Q: A phenylalanine juts from one of the target's helices, amid the site where a 117-residue minibinder is modelled. The target is the protein with UniProt accession Q9K998.

Target sequence: MAKEPLIRVLLIEDDPMVQEVNRMFVEKLSGFTIVGTTATGEEGMVKTRELQPDLILLDIFMPKQDGLSFIKQIREQYIDVDIIAVTAANDTKTIKTLLRYGVMDYLVKPFTFERLKAALTQYEEMFRKMQKEAELSQDSLDEMIKQKQAQANMDDLPKGLHAHTLQQVIERLEELDEPKSAEEIGRDVGLARVTVRRYLNYLESVGQVEMDLTYGSIGRPIQTYKLKQG

Starting binder: TPELEDLIDQLEKMIDLLEEKLERAEKNPDDPEEVKNMLWTIYFLAGFIRTLLEEAKSGDPEAVQRLKDLVERIRDLIKKIKELAKRKGDPEAIRKLQKIEKLLSEIQRELQKMEQS

Computed backbone of the complex, before any changes:
């Protein structure tokens, strides 16, 4: 807890009151520290290079600076930083762009404190597991390569996915009577929607899950998921 | 507890700032983005209060009372913002107010349970 390195967070948010709210919450979480705050994407680029944060909490819809342009620049320059986006989305195009640029989570305003806490807590779990894997010796890495080559079929997960979390998602899917959205499944297992979608996309790619479009009583169709029968 | 008291102190400061911002917005109600940001902040603070109530209900009645007082101040803010939103005829703001009012009602039910126990 106090002996593990803190996750270094940069806040990019133009509204001073929203900055203070986000700072207050992030600092309540024992695994995180704020290393800087900026009001624009251009200042954000400068601070990202100077401070080398682990995580950026980014408001996409800043009046004078386009947060999408900031994410694009970060990825085009191959800056290795994780991003959690905050957006006022009802815009499918914006959502697809964020997913294409690989944000860790995507929070739609207005959201509750519980929603932000869940996103950061889940990020911390993933961050700590990846940090622990990086501490493994080359012998451990070689051993993992040998085991993968010998089995090739068991728990061979893409980078960034964890077996325990995958099992939680599978167990929840097994309990469903009807298809559910990534958001509904994520709420039940304590994962952010984008993170759950990554697991669901993997499960679909290996033939264990089906995705369908489901129309609600109001609004746009949503993607729902269920275990593939058979 | 000292950590819970510090968080409640910070909440009080944020609500003080919100009240100041609303007084200015009432005098110069030209910035629709200002109302939007205040509604988001209120929704977030209400959710934060709910989380602190869960921490406080296990045995900190002074914290519960302070949080109850903050909920009342937020209700007063929402009343004033509602009047401002009606003047502008902003249906998006009205929908956001409905979400906030639902969350506050849930918090008040939790507070009533705590008062009875």
């Amino acid at each position: 807890m106090a002996k593990e390195p803190l996750i270094r967070v940069l806040l990019i948010e133009d509204d001073p009151m929203v900055q203070e709210v986000n700072r207050m919450f992030v600092e309540k979480l024992s695994g995180f520290t704020i290393v800087g705050t900026t009001a624009t994407g251009e200042e954000g680029m400068v601070k990202t290079r100077e401070l080398q944060p682990d995580l950026i909490l980014l408001d996409i819809f800043m009046p004078k600076q386009d947060g999408l342009s900031f994410i694009k620049q970060i990825r085009e320059q191959y800056i290795d930083v994780d991003i959690i986006a905050v957006t006022a989305a009802n815009d499918t195009k914006t959502i697809k762009t964020l997913l294409r640029y690989g944000v860790m989570d995507y929070l739609v305003k207005p959201f509750t404190f519980e929603r932000l806490k869940a996103a950061l807590t889940q990020y911390e779990e993933m961050f700590r597991k990846m940090q622990k894997e990086a501490e493994l010796s080359q012998d451990s890495l070689d051993e993992m390569i040998k085991q993968k080559q010998a089995q090739a079929n068991m728990d061979d997960l893409p980078k960034g996915l964890h077996a325990h979390t995958l099992q939680q998602v599978i167990e929840r899917l097994e309990e469903l009577d009807e298809p559910k959205s990534a958001e509904e499944i994520g709420r039940d297992v304590g994962l952010a929607r984008v993170t759950v979608r990554r697991y669901l996309n993997y499960l679909e790619s290996v033939g264990q899950v089906e995705m369908d479009l489901t129309y609600g009583s109001i609004g746009r169709p949503i993607q729902t998921y269920k275990l593939k029968q058979g | 507890t000292p950590e819970l008291e510090d968080l409640i102190d910070q909440l009080e400061k944020m609500i003080d700032l919100l009240e100041e911002k609303l007084e200015r917005a009432e005098k110069n109600p030209d910035d629709p983005e200002e109302v939007k940001n205040m509604l988001w902040t209120i929704y977030f603070l209400a959710g934060f209060i709910r989380t602190l109530l869960e921490e406080a209900k296990s045995g900190d009645p002074e914290a519960v009372q302070r949080l109850k007082d903050l909920v009342e101040r937020i209700r007063d803010l929402i009343k004033k913002i509602k009047e401002l939103a009606k003047r502008k005829g902003d249906p998006e703001a009205i929908r956001k107010l409905q979400k906030i009012e639902k969350l506050l009602s849930e918090i008040q039910r939790e507070l009533q349970k705590m008062e009875q126990s």

How do the two meet?

A: The complexes are computer models, and every binding outcome is predicted from them, not measured. That phenylalanine is the target's Phe113. Binder helix 2 lies against it, Val21, Phe25 and the loop from Lys109 to Thr112, while binder helix 1 covers target Met17 and Met24. Each variant is compared with the parent sequence, the best design up to that point.

Q: What does F44I do, in helix 2?

A: Predicted affinity holds about level, so the parent sequence stays. Isoleucine keeps the phenylalanine's contacts with target Val21, Phe25 and Phe111 but gives up Thr112, Phe113 and Leu116. The ring's longer reach apparently adds little.

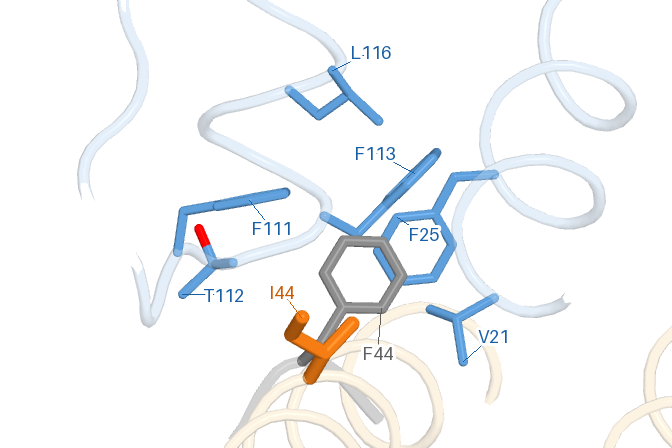
F44I near target Val21, Phe25, Phe111 and Phe113, with the old side chain gray, the new one orange and target residues blue. In every panel, a dashed line is a polar contact in that particular model; the discussion ignores those that don't recur across predictions.

Q: And L45Y, next door?

A: It scores below the parent sequence and is dropped. Binder Leu45 only grazes target Val21 and Met24, and with tyrosine the model finds no reliable placement. The ring may be too bulky here, but no contacts confirm that.

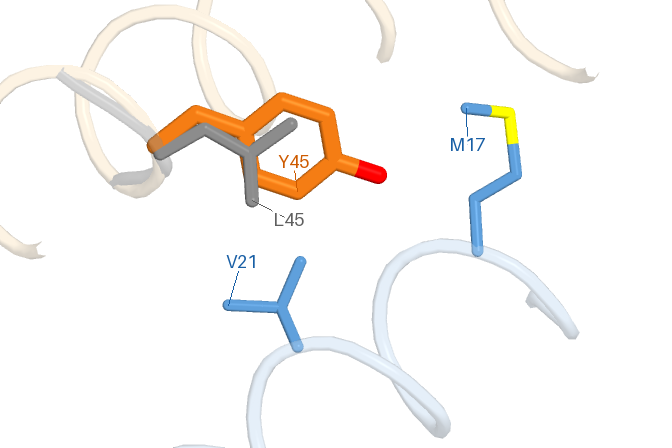
L45Y near target Met17 and Val21, with the old binder laid onto the new pose.

Q: What about F44Q?

A: Predicted affinity rises sharply, and this variant becomes the parent sequence. Glutamine still rests against target Val21 and Phe25, and although it loses the ring's wider contacts, it hydrogen-bonds to the backbone of target Phe111. Since the smaller isoleucine brings no gain, the likely benefit is giving that loop backbone a polar partner.

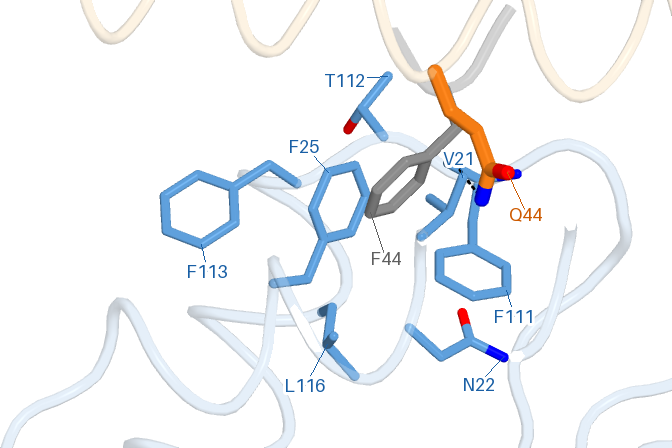
F44Q among target Val21, Asn22, Phe25 and Phe111.

Q: How does W40I fare, a turn earlier on helix 2?

A: It comes out ahead in the prediction and is carried forward. Isoleucine sits against target Lys109 and Pro110, as tryptophan does, and binder Leu45 takes over from Gln44 in touching target Val21. A compact side chain may fit the loop more easily, though the contacts offer no clear explanation.

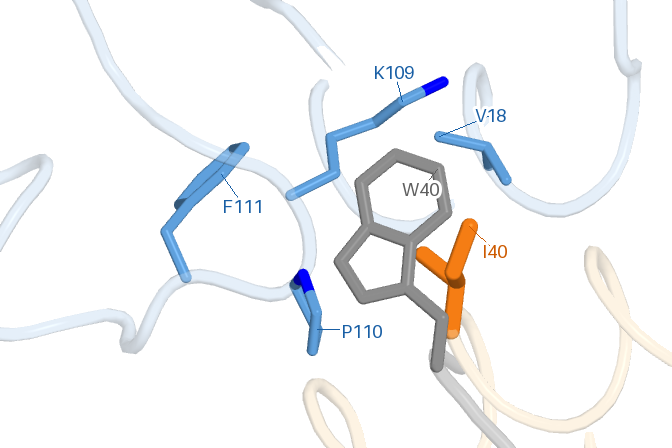
W40I beside target Val18, Lys109, Pro110 and Phe111.

Q: What happens with T41L?

A: The calculation disfavors it, so threonine stays. Leucine adds target Val18 to the existing contact with Met17, but binder Asn37 loses its hydrogen bond to target Asp15, and binder Gln44 leaves target Pro110. The longer side chain may push this stretch of helix 2 out of position.

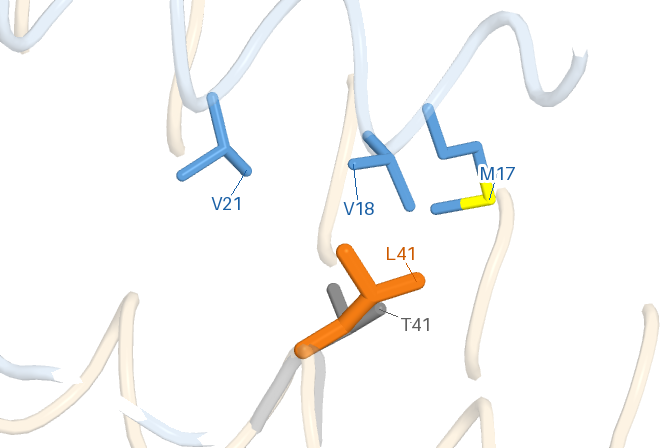
T41L near target Met17, Val18 and Val21, with the old binder superimposed on the new pose.

Q: And K21M/F48Q, with one edit in each of those helices?

A: Predicted affinity falls steeply, and neither edit is kept. In the parent sequence, Lys21 lies against target Met17, and Phe48 against target Phe25, Lys28 and Phe113. The variant has no dependable pose. Removing an aromatic ring from that largely hydrophobic patch is a plausible cause, but the two edits cannot be separated.

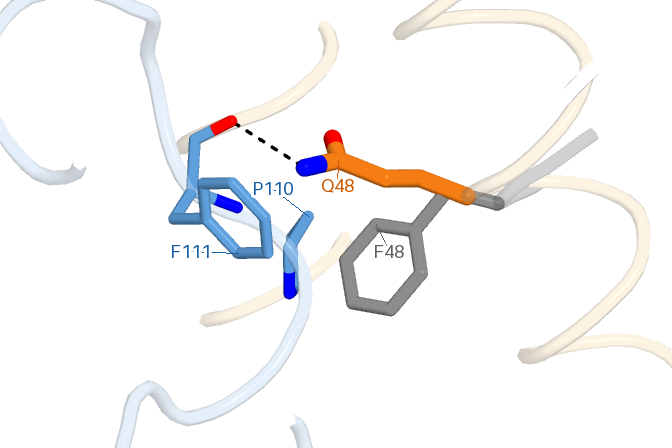
F48Q with target Pro110 and Phe111, the old binder laid onto the new pose.

Q: What comes of Q10K/T51Y?

A: The pair scores above the parent sequence and replaces it. On helix 1, Lys10 keeps glutamine's contact with target Met24 and adds a salt bridge to Glu27. On helix 2, Tyr51 stays against target Phe113 but lacks threonine's hydrogen bond to Glu114. Either the charge pairing or the broader aromatic surface could be responsible.

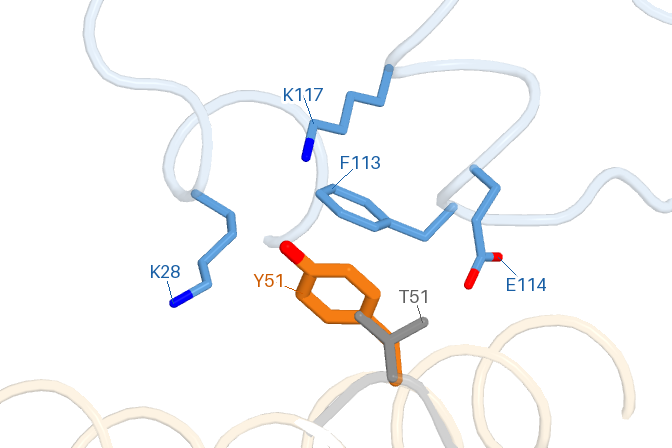
T51Y beside target Lys28, Phe113, Glu114 and Lys117.

Q: How about F48I/Y51N?

A: It comes out far behind in the prediction and is set aside. Both original rings touch target Phe113, and binder Phe48 also meets target Phe25 and Lys28. Without them, the binder cannot be placed with confidence. This suggests that aromatic packing matters here, without showing which ring matters more.

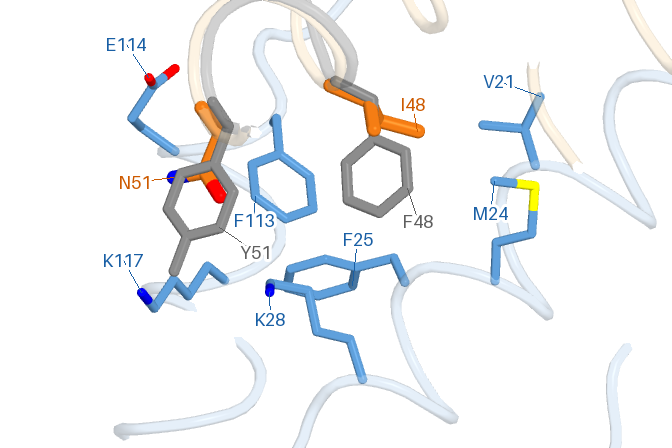
F48I/Y51N near target Met24, Phe25, Lys28 and Phe113.

Q: What does G47T/L52D do?

A: It scores about even, leaving the parent sequence unchanged. Binder Gly47 has no steady partner, whereas threonine touches target Thr112 and hydrogen-bonds to the backbone of Phe113. Binder Asp52 forms a salt bridge with target Lys28, which leucine only brushes. Elsewhere, the bridge from binder Lys10 to target Glu27 disappears, so gains and losses may cancel.

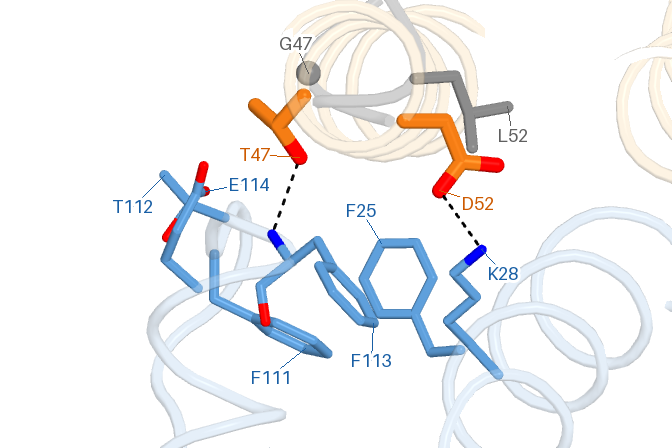
G47T/L52D with target Lys28, Thr112 and Phe113.

Q: And Y43V/G47K?

A: The calculation strongly disfavors it, and it is discarded. Valine keeps tyrosine's contact with target Pro110 but loses Thr112, which the new lysine touches instead. Farther along helix 2, Asn37 lets go of target Asp15, and Thr41 of target Met17. The lost ring, the long lysine or both may unseat the helix.

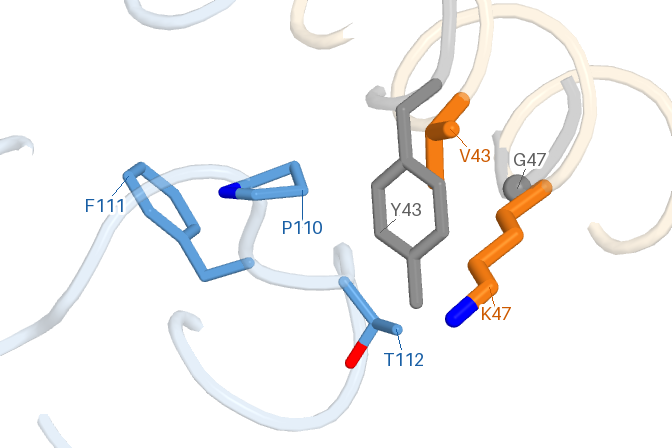
Y43V/G47K against target Pro110, Phe111 and Thr112.

Q: Where does T41V/G47S land?

A: Predicted affinity rises, and both edits enter the parent sequence. Binder Val41 reaches target Val18 as well as Met17, as leucine does, but here binder Asn37 keeps its bond to target Asp15, perhaps because valine is close to threonine in size. Unlike glycine, binder Ser47 touches target Thr112 and bonds to the Phe113 backbone. Either edit could supply the gain, which comes despite losing the salt bridge to target Glu27.

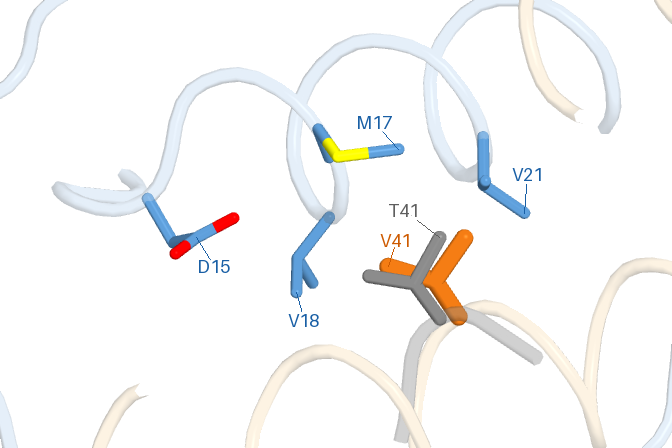
T41V near target Asp15, Met17, Val18 and Val21.

Q: What about S47D/E55Q?

A: The prediction is essentially a tie, so the parent sequence stands. Aspartate reproduces serine's contacts with target Thr112 and the Phe113 backbone. Binder Gln55 loses glutamate's salt bridge to target Lys28, but binder Glu3 picks one up, possibly compensating.

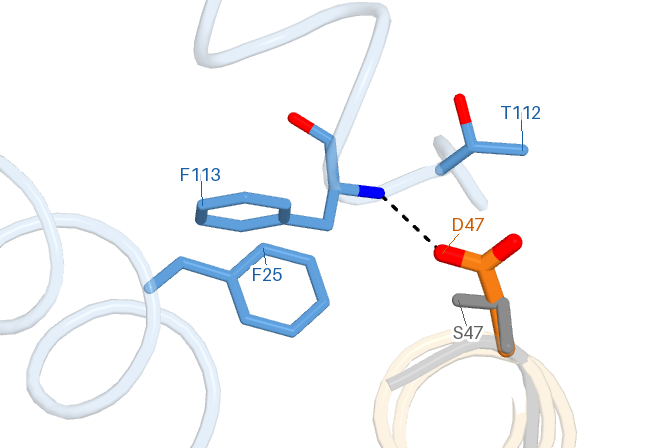
S47D near target Phe25, Thr112 and Phe113, with the old binder overlaid on the new pose.

Q: How does F48Y compare?

A: Predicted affinity barely moves, and phenylalanine is retained. Both rings lie against target Met24, Phe25, Lys28 and Phe113. The added hydroxyl seems tolerated but makes no new hydrogen bond to the target.

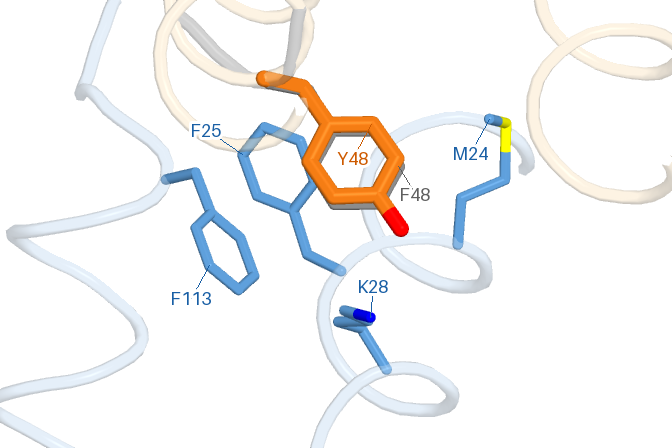
F48Y among target Met24, Phe25, Lys28 and Phe113.

Q: And K10I/E55Q?

A: This variant scores below the parent sequence and is not kept. Binder Ile10 holds lysine's contact with target Met24 and adds Lys28, but Gln55 again gives up the salt bridge, this time with no replacement. Binder Met14 also slips from target Met17 and Glu20 toward Phe25. The missing charge pair or a shift in helix 1 could account for the drop.

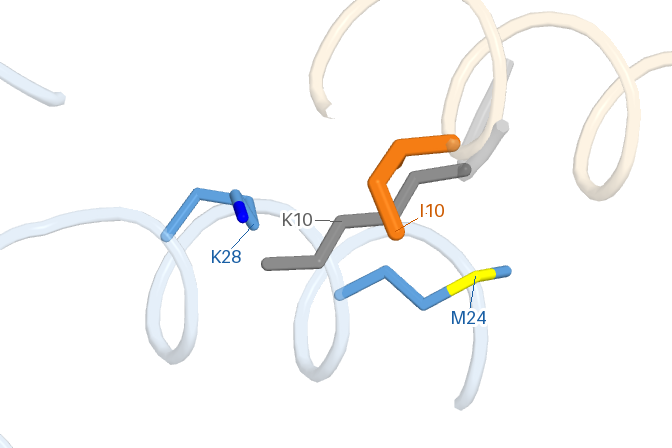
K10I near target Met24 and Lys28, with the old binder laid onto the new pose.

Q: Which design ranks highest overall?

A: The one carrying Q10K/W40I/T41V/F44Q/G47S/T51Y. It comes out far ahead of the start in the prediction, with a confidently modelled interface.

Its sequence: TPELEDLIDKLEKMIDLLEEKLERAEKNPDDPEEVKNMLIVIYQLASFIRYLLEEAKSGDPEAVQRLKDLVERIRDLIKKIKELAKRKGDPEAIRKLQKIEKLLSEIQRELQKMEQS

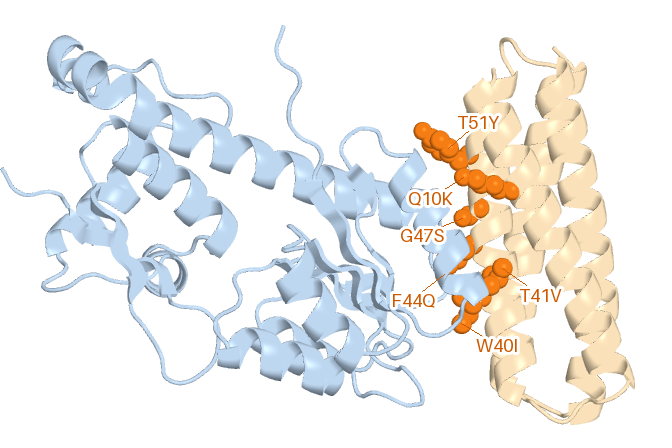
The whole final complex, with the target pale blue, the binder pale orange and side chains that differ from the start as orange spheres.

Q: So what does this target want from a binder?

A: The predictions favor a helix that combines hydrophobic packing with hydrogen bonds to the target's backbone. The clearest preference is glutamine at binder position 44, which in the final model bonds to both the target's Phe111 backbone and Asn22. Binder Ser47 does similar work at target Phe113, though its benefit is not isolated.

Around these, the calculation favors compact, branched side chains at binder positions 40 and 41, and aromatic rings at 48 and 51 against target Phe113, with phenylalanine or tyrosine serving at 48. In the best design, Tyr43 covers the target loop, helix 1 covers target Met17 and Met24, and Asn37 and Glu55 pair with target Asp15 and Lys28 at the edges.

The predictions disfavor leucine at binder position 41 and tyrosine at 45. On the evidence of paired edits, they also argue against removing the rings at 43, 48 and 51, placing lysine at 47, or leaving target Lys28 without an acidic partner.